The target is an SGNH/GDSL hydrolase family protein from an unclassified Bradyrhizobium. The site is a surface of helices and loops, with exposed hydrophobic side chains among charged ones, and the design set against it is a 65-residue minibinder. All structures and binding effects here are computed rather than measured, so they may be mistaken.

Target sequence: MLSFPRYLPWIVATVCLVSFGVTYRELHRVRDRLAEASRRPPFHDHTDVRQFIVRAALAGTKEPIVIFGDSITEMARFPEEACGHVVVNAGVGGTTISHFDNLAPGLLGRVKPYAIVVALGANDLGSSTVSADYSRLLTILKRFSPRVIAVADAPSAAVNSEISRASTEAGIEFVNPDPPPEMRFDGIHLDRAGYQVWTPAIMSAISRLCGQQSAR

Starting binder sequence: MRLVKEERDGDYTYYYFYDDDGNLWIFEYYYDPEGDDGPYVYLYVYELDKDTFELRQVYYTRSRL

Predicted complex (target, then binder):
Amino acid sequence: MLSFPRYLPWIVATVCLVSFGVTYRELHRVRDRLAEASRRPPFHDHTDVRQFIVRAALAGTKEPIVIFGDSITEMARFPEEACGHVVVNAGVGGTTISHFDNLAPGLLGRVKPYAIVVALGANDLGSSTVSADYSRLLTILKRFSPRVIAVADAPSAAVNSEISRASTEAGIEFVNPDPPPEMRFDGIHLDRAGYQVWTPAIMSAISRLCGQQSAR
Amino acid sequence: MRLVKEERDGDYTYYYFYDDDGNLWIFEYYYDPEGDDGPYVYLYVYELDKDTFELRQVYYTRSRL
Repeated sequence: MLSFPRYLPWIVATVCLVSFGVTYRELHRVRDRLAEASRRPPFHDHTDVRQFIVRAALAGTKEPIVIFGDSITEMARFPEEACGHVVVNAGVGGTTISHFDNLAPGLLGRVKPYAIVVALGANDLGSSTVSADYSRLLTILKRFSPRVIAVADAPSAAVNSEISRASTEAGIEFVNPDPPPEMRFDGIHLDRAGYQVWTPAIMSAISRLCGQQSAR
Repeated sequence: MRLVKEERDGDYTYYYFYDDDGNLWIFEYYYDPEGDDGPYVYLYVYELDKDTFELRQVYYTRSRL
């Protein structure tokens, strides 16, 4: 015959309370870690952060003017609007022409730009394939907008000439602001005076594009 | 996250986001174009808790451009 210890109900109750407390505490720890992870952007480097910011700036825009480029574009200060369209600076430092084959579609997603400006070449100074790479990029960009402008940013006449040729063959306007070499503080990147030459040339080309009805 | 403002002040650029919980996030870029071995960009990311108003630095990076 089995008899129940008079302490058995208290032992069971104590085990249940401790087990509940431990489980409750672990649930809160897991929830806290999940909340922290879901708030924290998954950034690995500058390129990731720029892509995040550019996608966010494009989100909810209607027919923006998108300016693709490298660090020269990234550091540039464009007006917020041109001819009734939001202007989005989509410069990503350290990027080459070939990088934008995938980067441009990835940044745009489902956004339909009014116009695309592309200012690349400064990271392609040693490339033997500039014209081919640029022609391929222009083909990709034309899928997103019929209004594309090519802009010189390289300190190399040879690179800019190949971009000009690719642009002409694609029927794309090519703009060469041509800031004097002394306005490139490290031989590549523009100082303040350099941007006072470079940025207005781009905005002027955008204005011409917006106003053209009879030129077609 | 939703971008609500972009602001420039000198060599600084600020991006302001709201997350899905309503907390404000501040991305502070500093562009140092004349660093000794080339241009650098500094990024600081802060979260402002909507309930406590505590500002926490949650991310930092320094990159050569």

At the start, the binder's strands lie across target Phe43 and a helix carrying His46, Val49, Phe52, Ile53, Ala56 and Ala57. Its loops reach target Met75, Arg77, Phe185 and His189. Each variant is compared with the reference, the best design so far, which is initially the starting binder.

If Pro39→Ala and Val45→Ile are made together, the binder is predicted to bind better. Loop position 39 rests against target Phe185 and His189 with either side chain. On strand 4, Val45 has no steady partner, whereas isoleucine, one carbon larger, reaches target Phe43. Hydrogen bonds also appear from binder Arg8 to the backbone of target Phe78, and from the backbone of binder Tyr12 to target Arg77, while binder Pro33 trades target Phe185 for Arg192. The added hydrophobic contact may help, but neither change can be credited alone. Both enter the reference.

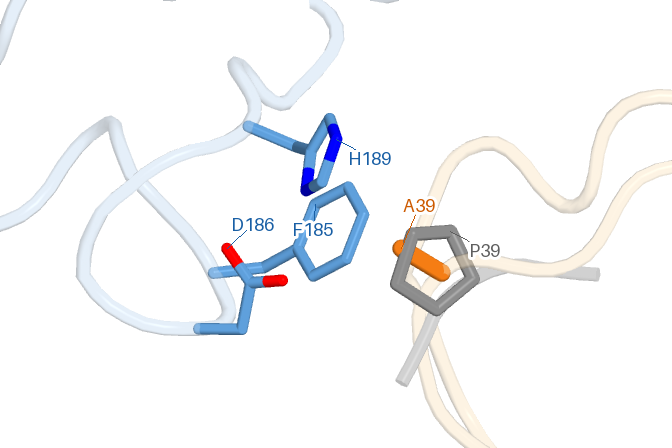
Pro39→Ala beside target Phe185, Asp186 and His189, with the old side chain gray, the new one orange and target residues blue. The close-ups each come from a single predicted structure, whose polar contacts are dashed; a bond that most other predictions lack is treated as absent in the text.

The modeled complex suggests that Pro33→His tightens binding relative to the reference. Proline in this loop lies against target Arg192; histidine instead meets Met75 and Tyr195, and binder Ala39 also gains contact with Met75. A flat, polarizable ring plausibly suits these sulfur-bearing and aromatic neighbors. Meanwhile, binder Glu34 loses its salt bridge to target Arg192 but escapes the like charge of Asp191, and binder Ser63 eases off target His46. His33 is carried forward.

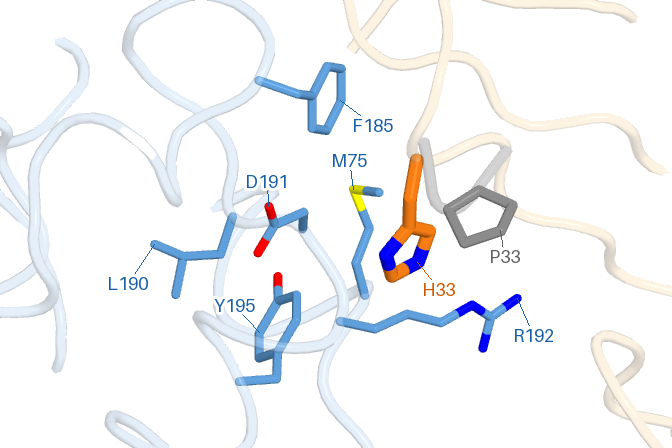
Pro33→His among target Met75, Phe185, Arg192 and Tyr195.

The next change is Leu43→Thr, and the result is a predicted looser binder than the reference. Leucine on strand 4 sits against target Val49, while threonine only grazes Val49 and His46. The shorter, polar side chain probably leaves this hydrophobic spot poorly covered. Leu43 stays.

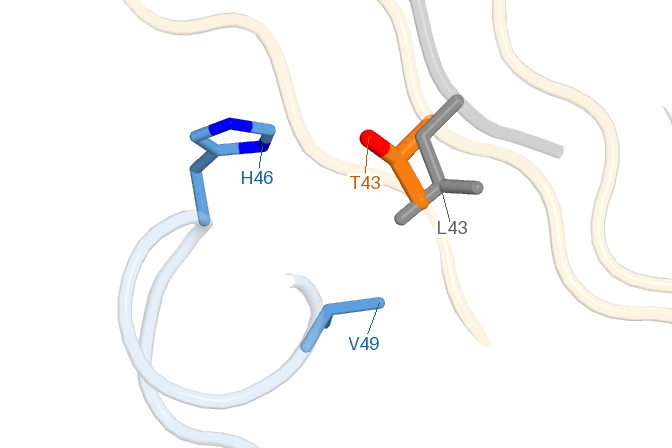
Leu43→Thr with target His46 and Val49.

Together, Arg8→Lys and Phe17→Tyr weaken predicted binding. On strand 1, lysine keeps the contact with target Arg77 and avoids arginine's close approach of like charges, but loses the hydrogen bond to the Phe78 backbone. On strand 2, Phe17 covers target Phe52, Ile53 and Ala56, whereas tyrosine retains only Phe52. The cost could come from the missing hydrogen bond, from a hydroxyl on a nonpolar surface, or from both. Neither change is kept.

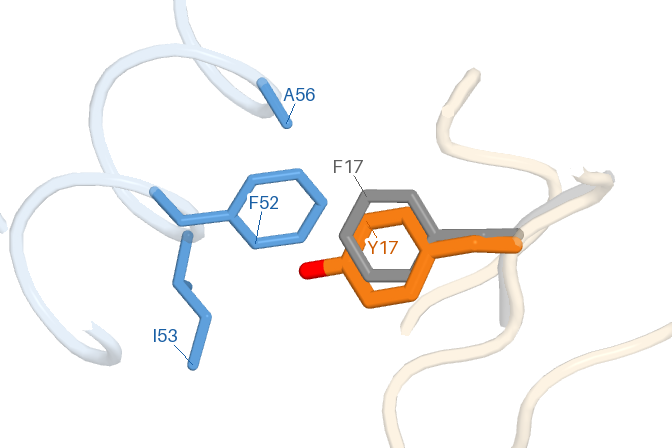
Phe17→Tyr with target Phe52, Ile53 and Ala56.

Computed affinity after Leu3→Val stands below that of the reference. Leucine on strand 1 spans target Ala56 and Ala57, but valine reaches only Ala56. Alanines project so little that the binder likely has to supply the reach. Binder Ser63 regains its contact with target His46, but the variant is set aside.

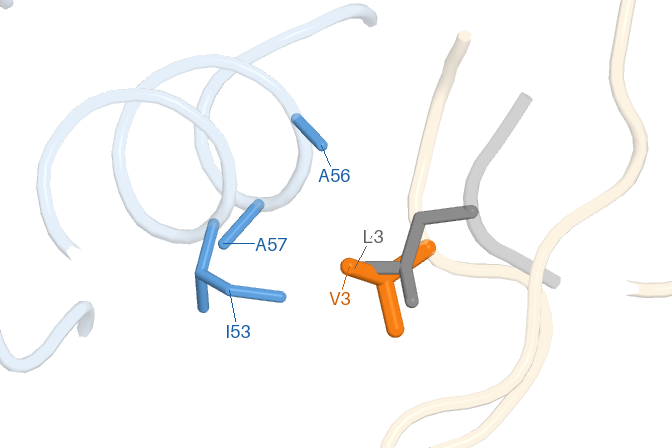
Leu3→Val with target Ile53, Ala56 and Ala57.

The Glu47→Phe variant should bind about as well as the reference. Glutamate on strand 4 forms a salt bridge with target Arg39, and phenylalanine finds no lasting contact to replace it. The bridge seems to be worth little, as is common for charge pairs exposed to water. The reference keeps Glu47.

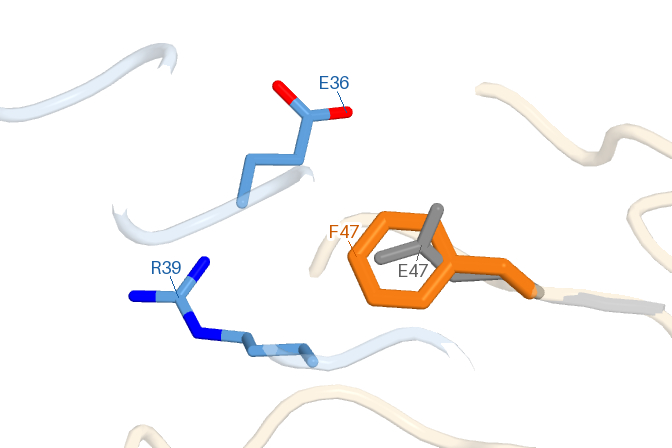
Glu47→Phe with target Glu36 and Arg39.

If Arg56→Glu is made, the binder is expected to bind about equally well. Arginine on strand 5 lies against target Glu36 and forms a salt bridge with it, but also sits near the positive Arg39 and Arg40. Glutamate holds on to none of them. An attraction and a repulsion disappear together and may roughly cancel. Arg56 remains.

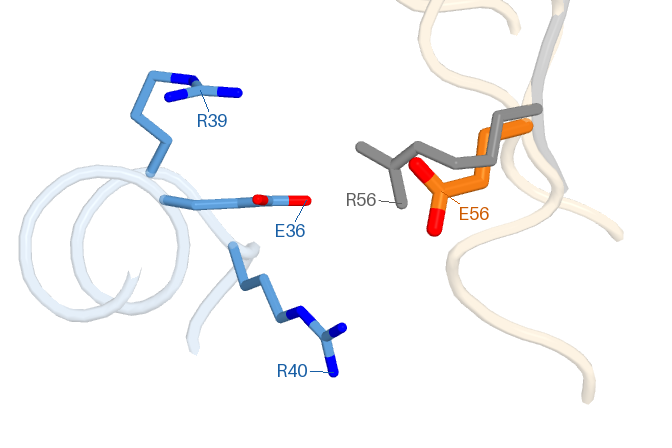
Arg56→Glu with target Glu36, Arg39 and Arg40.

The modeled complex suggests that Phe27→Tyr leaves binding essentially unchanged. Either ring on strand 3 nestles among target Phe43, Val49, Phe52 and Ile53, and the variant also brings binder Ser63 against target His46. The shared aromatic ring appears to do the work, with the hydroxyl tolerated but adding no clear benefit. Phe27 is retained.

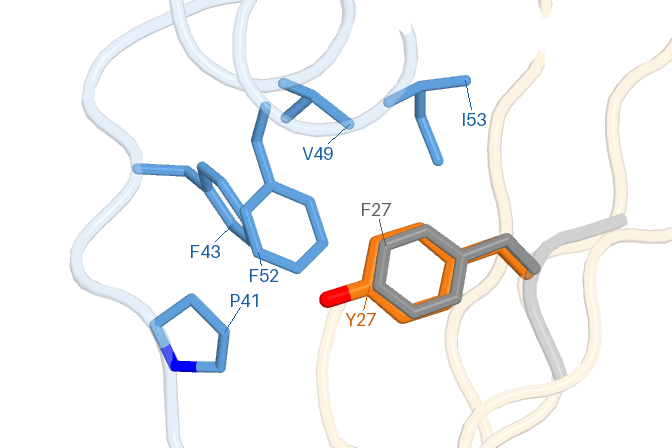
Phe27→Tyr among target Phe43, Val49, Phe52 and Ile53.

Trp25→Arg and Val41→Ile are evaluated as a pair, and the result is predicted to be a far looser binder than the reference. Tryptophan on strand 3 lies against target Arg39 and Pro41, while arginine only brushes Arg39. Position 41 on strand 4 touches target His46 either way, but binder Ala39 and Leu65 both lose target Met75. Replacing a broad ring with a positive charge near a target arginine is a plausible cause, though extra bulk at 41 could also disturb the fit. Both changes are dropped.

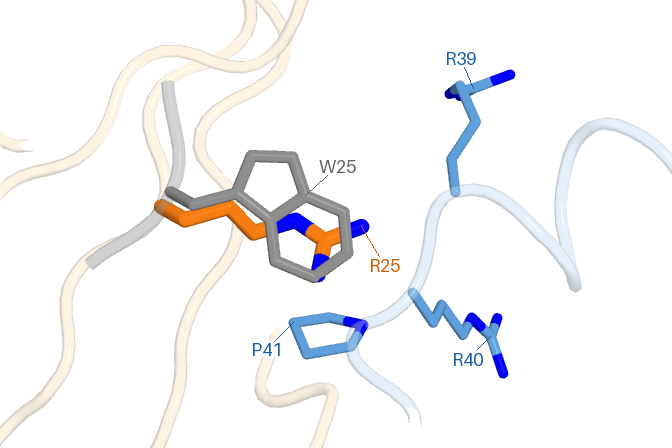
Trp25→Arg with target Arg39, Arg40 and Pro41.

Tyr29→Val improves predicted binding. Tyrosine on strand 3 contacts target His46 and Ile53, whereas valine just skims Ile53, so the contacts alone do not explain the gain. Valine favors strand conformations, and its smaller size may let the surrounding sheet settle more comfortably, but both ideas are conjecture. This variant becomes the reference.

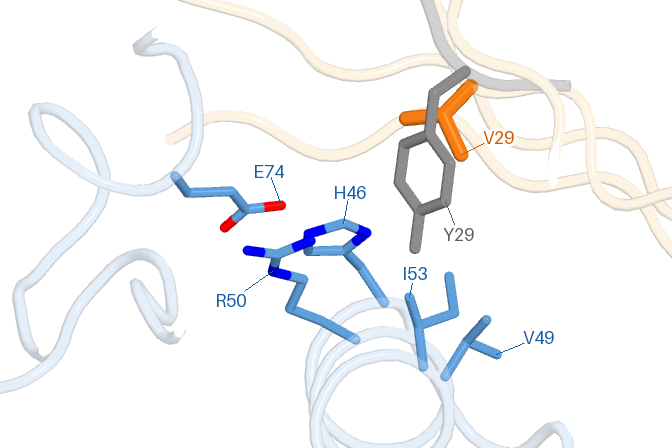
Tyr29→Val with target His46, Val49, Arg50, Ile53 and Glu74.

Predicted affinity after Arg56→Glu, now made alongside Val29, stands about level with that of the reference. In this background neither side chain at the strand 5 position has a steady target partner, which fits the indifference to charge reversal. The change is not adopted.

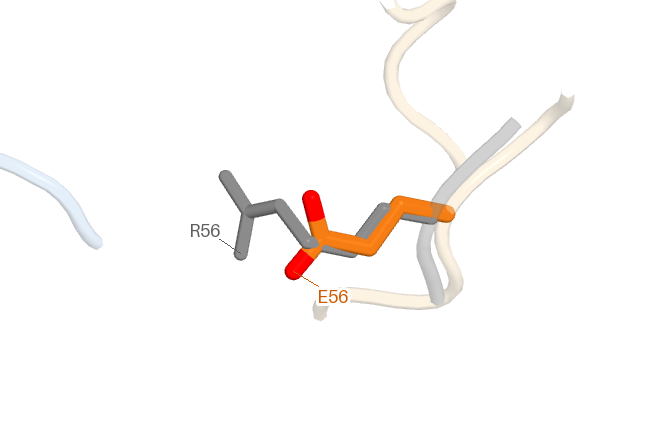
Arg56→Glu, with no target residue near enough to be drawn.

The Gly38→Ile variant should bind far less tightly than the reference. The loop glycine makes only glancing contact with target Phe185 and Asp186. The variant cannot be placed reliably on the target, so its contacts are unknown. Glycine may permit a turn or a close approach that a bulky, branched residue cannot manage. Gly38 stays.

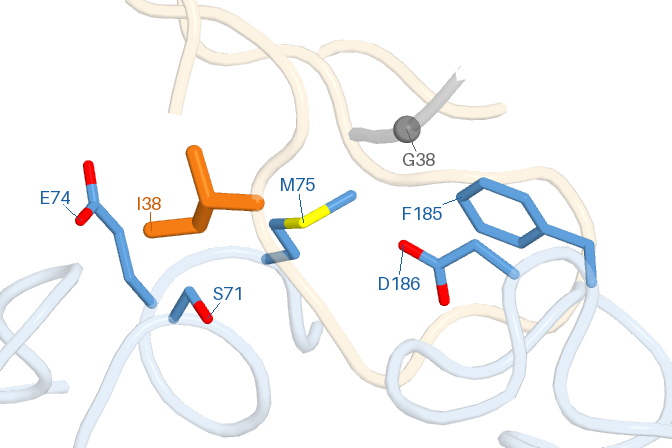
Gly38→Ile laid onto the earlier design's pose, with target Ser71, Glu74, Met75, Phe185 and Asp186.

If Ser63→Leu is made, the binder is predicted to bind worse. Serine on strand 5 hardly reaches target His46, and leucine makes fuller contact with it. That added contact does not account for the loss, although a larger nonpolar group may fit poorly beside the polar ring. The reference keeps Ser63.

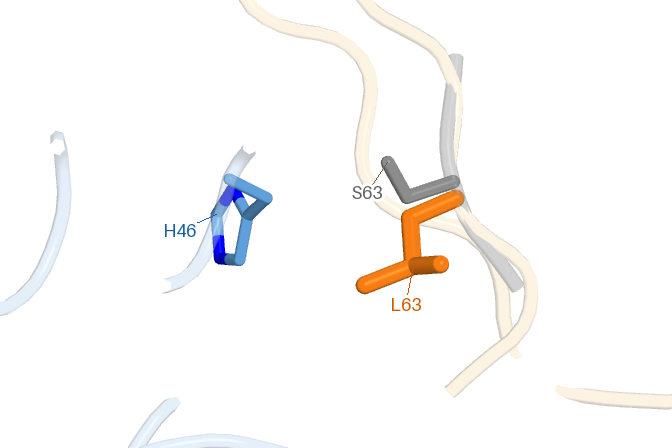
Ser63→Leu beside target His46.

Glu47→Phe, repeated on the Val29 reference, has no appreciable effect on predicted binding. Here the glutamate lacks a stable contact, while phenylalanine leans on target Arg39. Across the two backgrounds, neither a salt bridge nor a ring against that arginine seems to give position 47 an advantage. Glu47 remains.

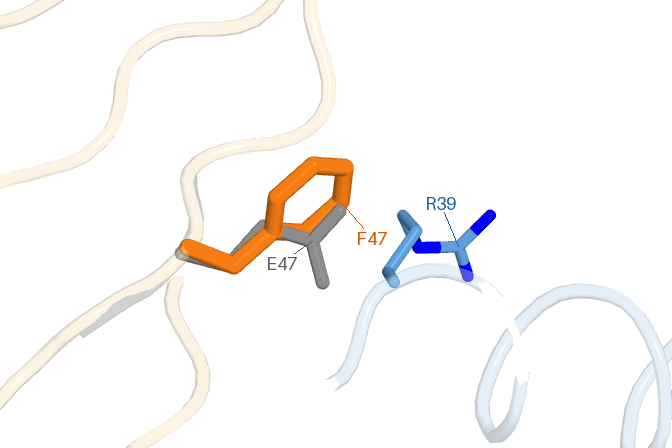
Glu47→Phe beside target Arg39.

Modeled affinity after Phe17→Ile is roughly level with that of the reference. Phenylalanine on strand 2 now touches target Phe52 and Ala56; isoleucine keeps both and adds Ile53. Binder Met1 also gains target Arg55 and Ala56, and binder Leu3 forms a backbone-to-backbone hydrogen bond with Ala56. The extra contacts bring no clear gain, but the position apparently accepts an aliphatic side chain as readily as a nonpolar ring. Phe17 is kept.

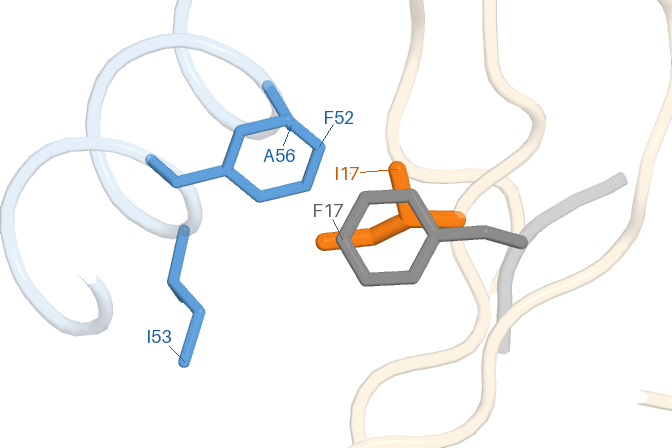
Phe17→Ile with target Phe52, Ile53 and Ala56.

The best design overall carries Tyr29→Val, Pro33→His, Pro39→Ala and Val45→Ile. It is predicted to bind far better than the starting binder, and its interface is modeled with confidence.

Final binder sequence: MRLVKEERDGDYTYYYFYDDDGNLWIFEVYYDHEGDDGAYVYLYIYELDKDTFELRQVYYTRSRL

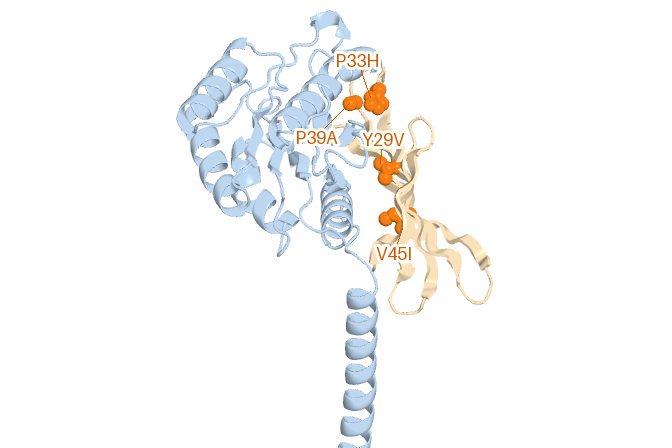
The whole final complex, with the target pale blue, the binder pale orange and side chains that differ from the start as orange spheres.

The predictions favor a largely hydrophobic sheet over the target's helix and Phe43. Binder Leu3 and Leu43 supply the reach to target Ala56, Ala57 and Val49. Position 27 takes phenylalanine or tyrosine, position 17 takes phenylalanine or isoleucine, and position 29 does better with valine than tyrosine. Ile45 on target Phe43 and Ala39 near Met75 and His189 are favored as a pair, and His33 is favored against target Met75 and Tyr195. Binder Tyr31, Tyr59 and Leu65 also line the interface, though no variant tests them.

The predictions argue against shortening the leucines at 3 and 43, enlarging Ser63 to leucine and, especially, putting a bulky isoleucine in place of Gly38. They also support keeping Arg8, Trp25 and Val41 and avoiding tyrosine at 17, although that evidence comes only from paired changes. Positions 47 and 56 appear tolerant, and an added contact is not by itself a sign of tighter predicted binding.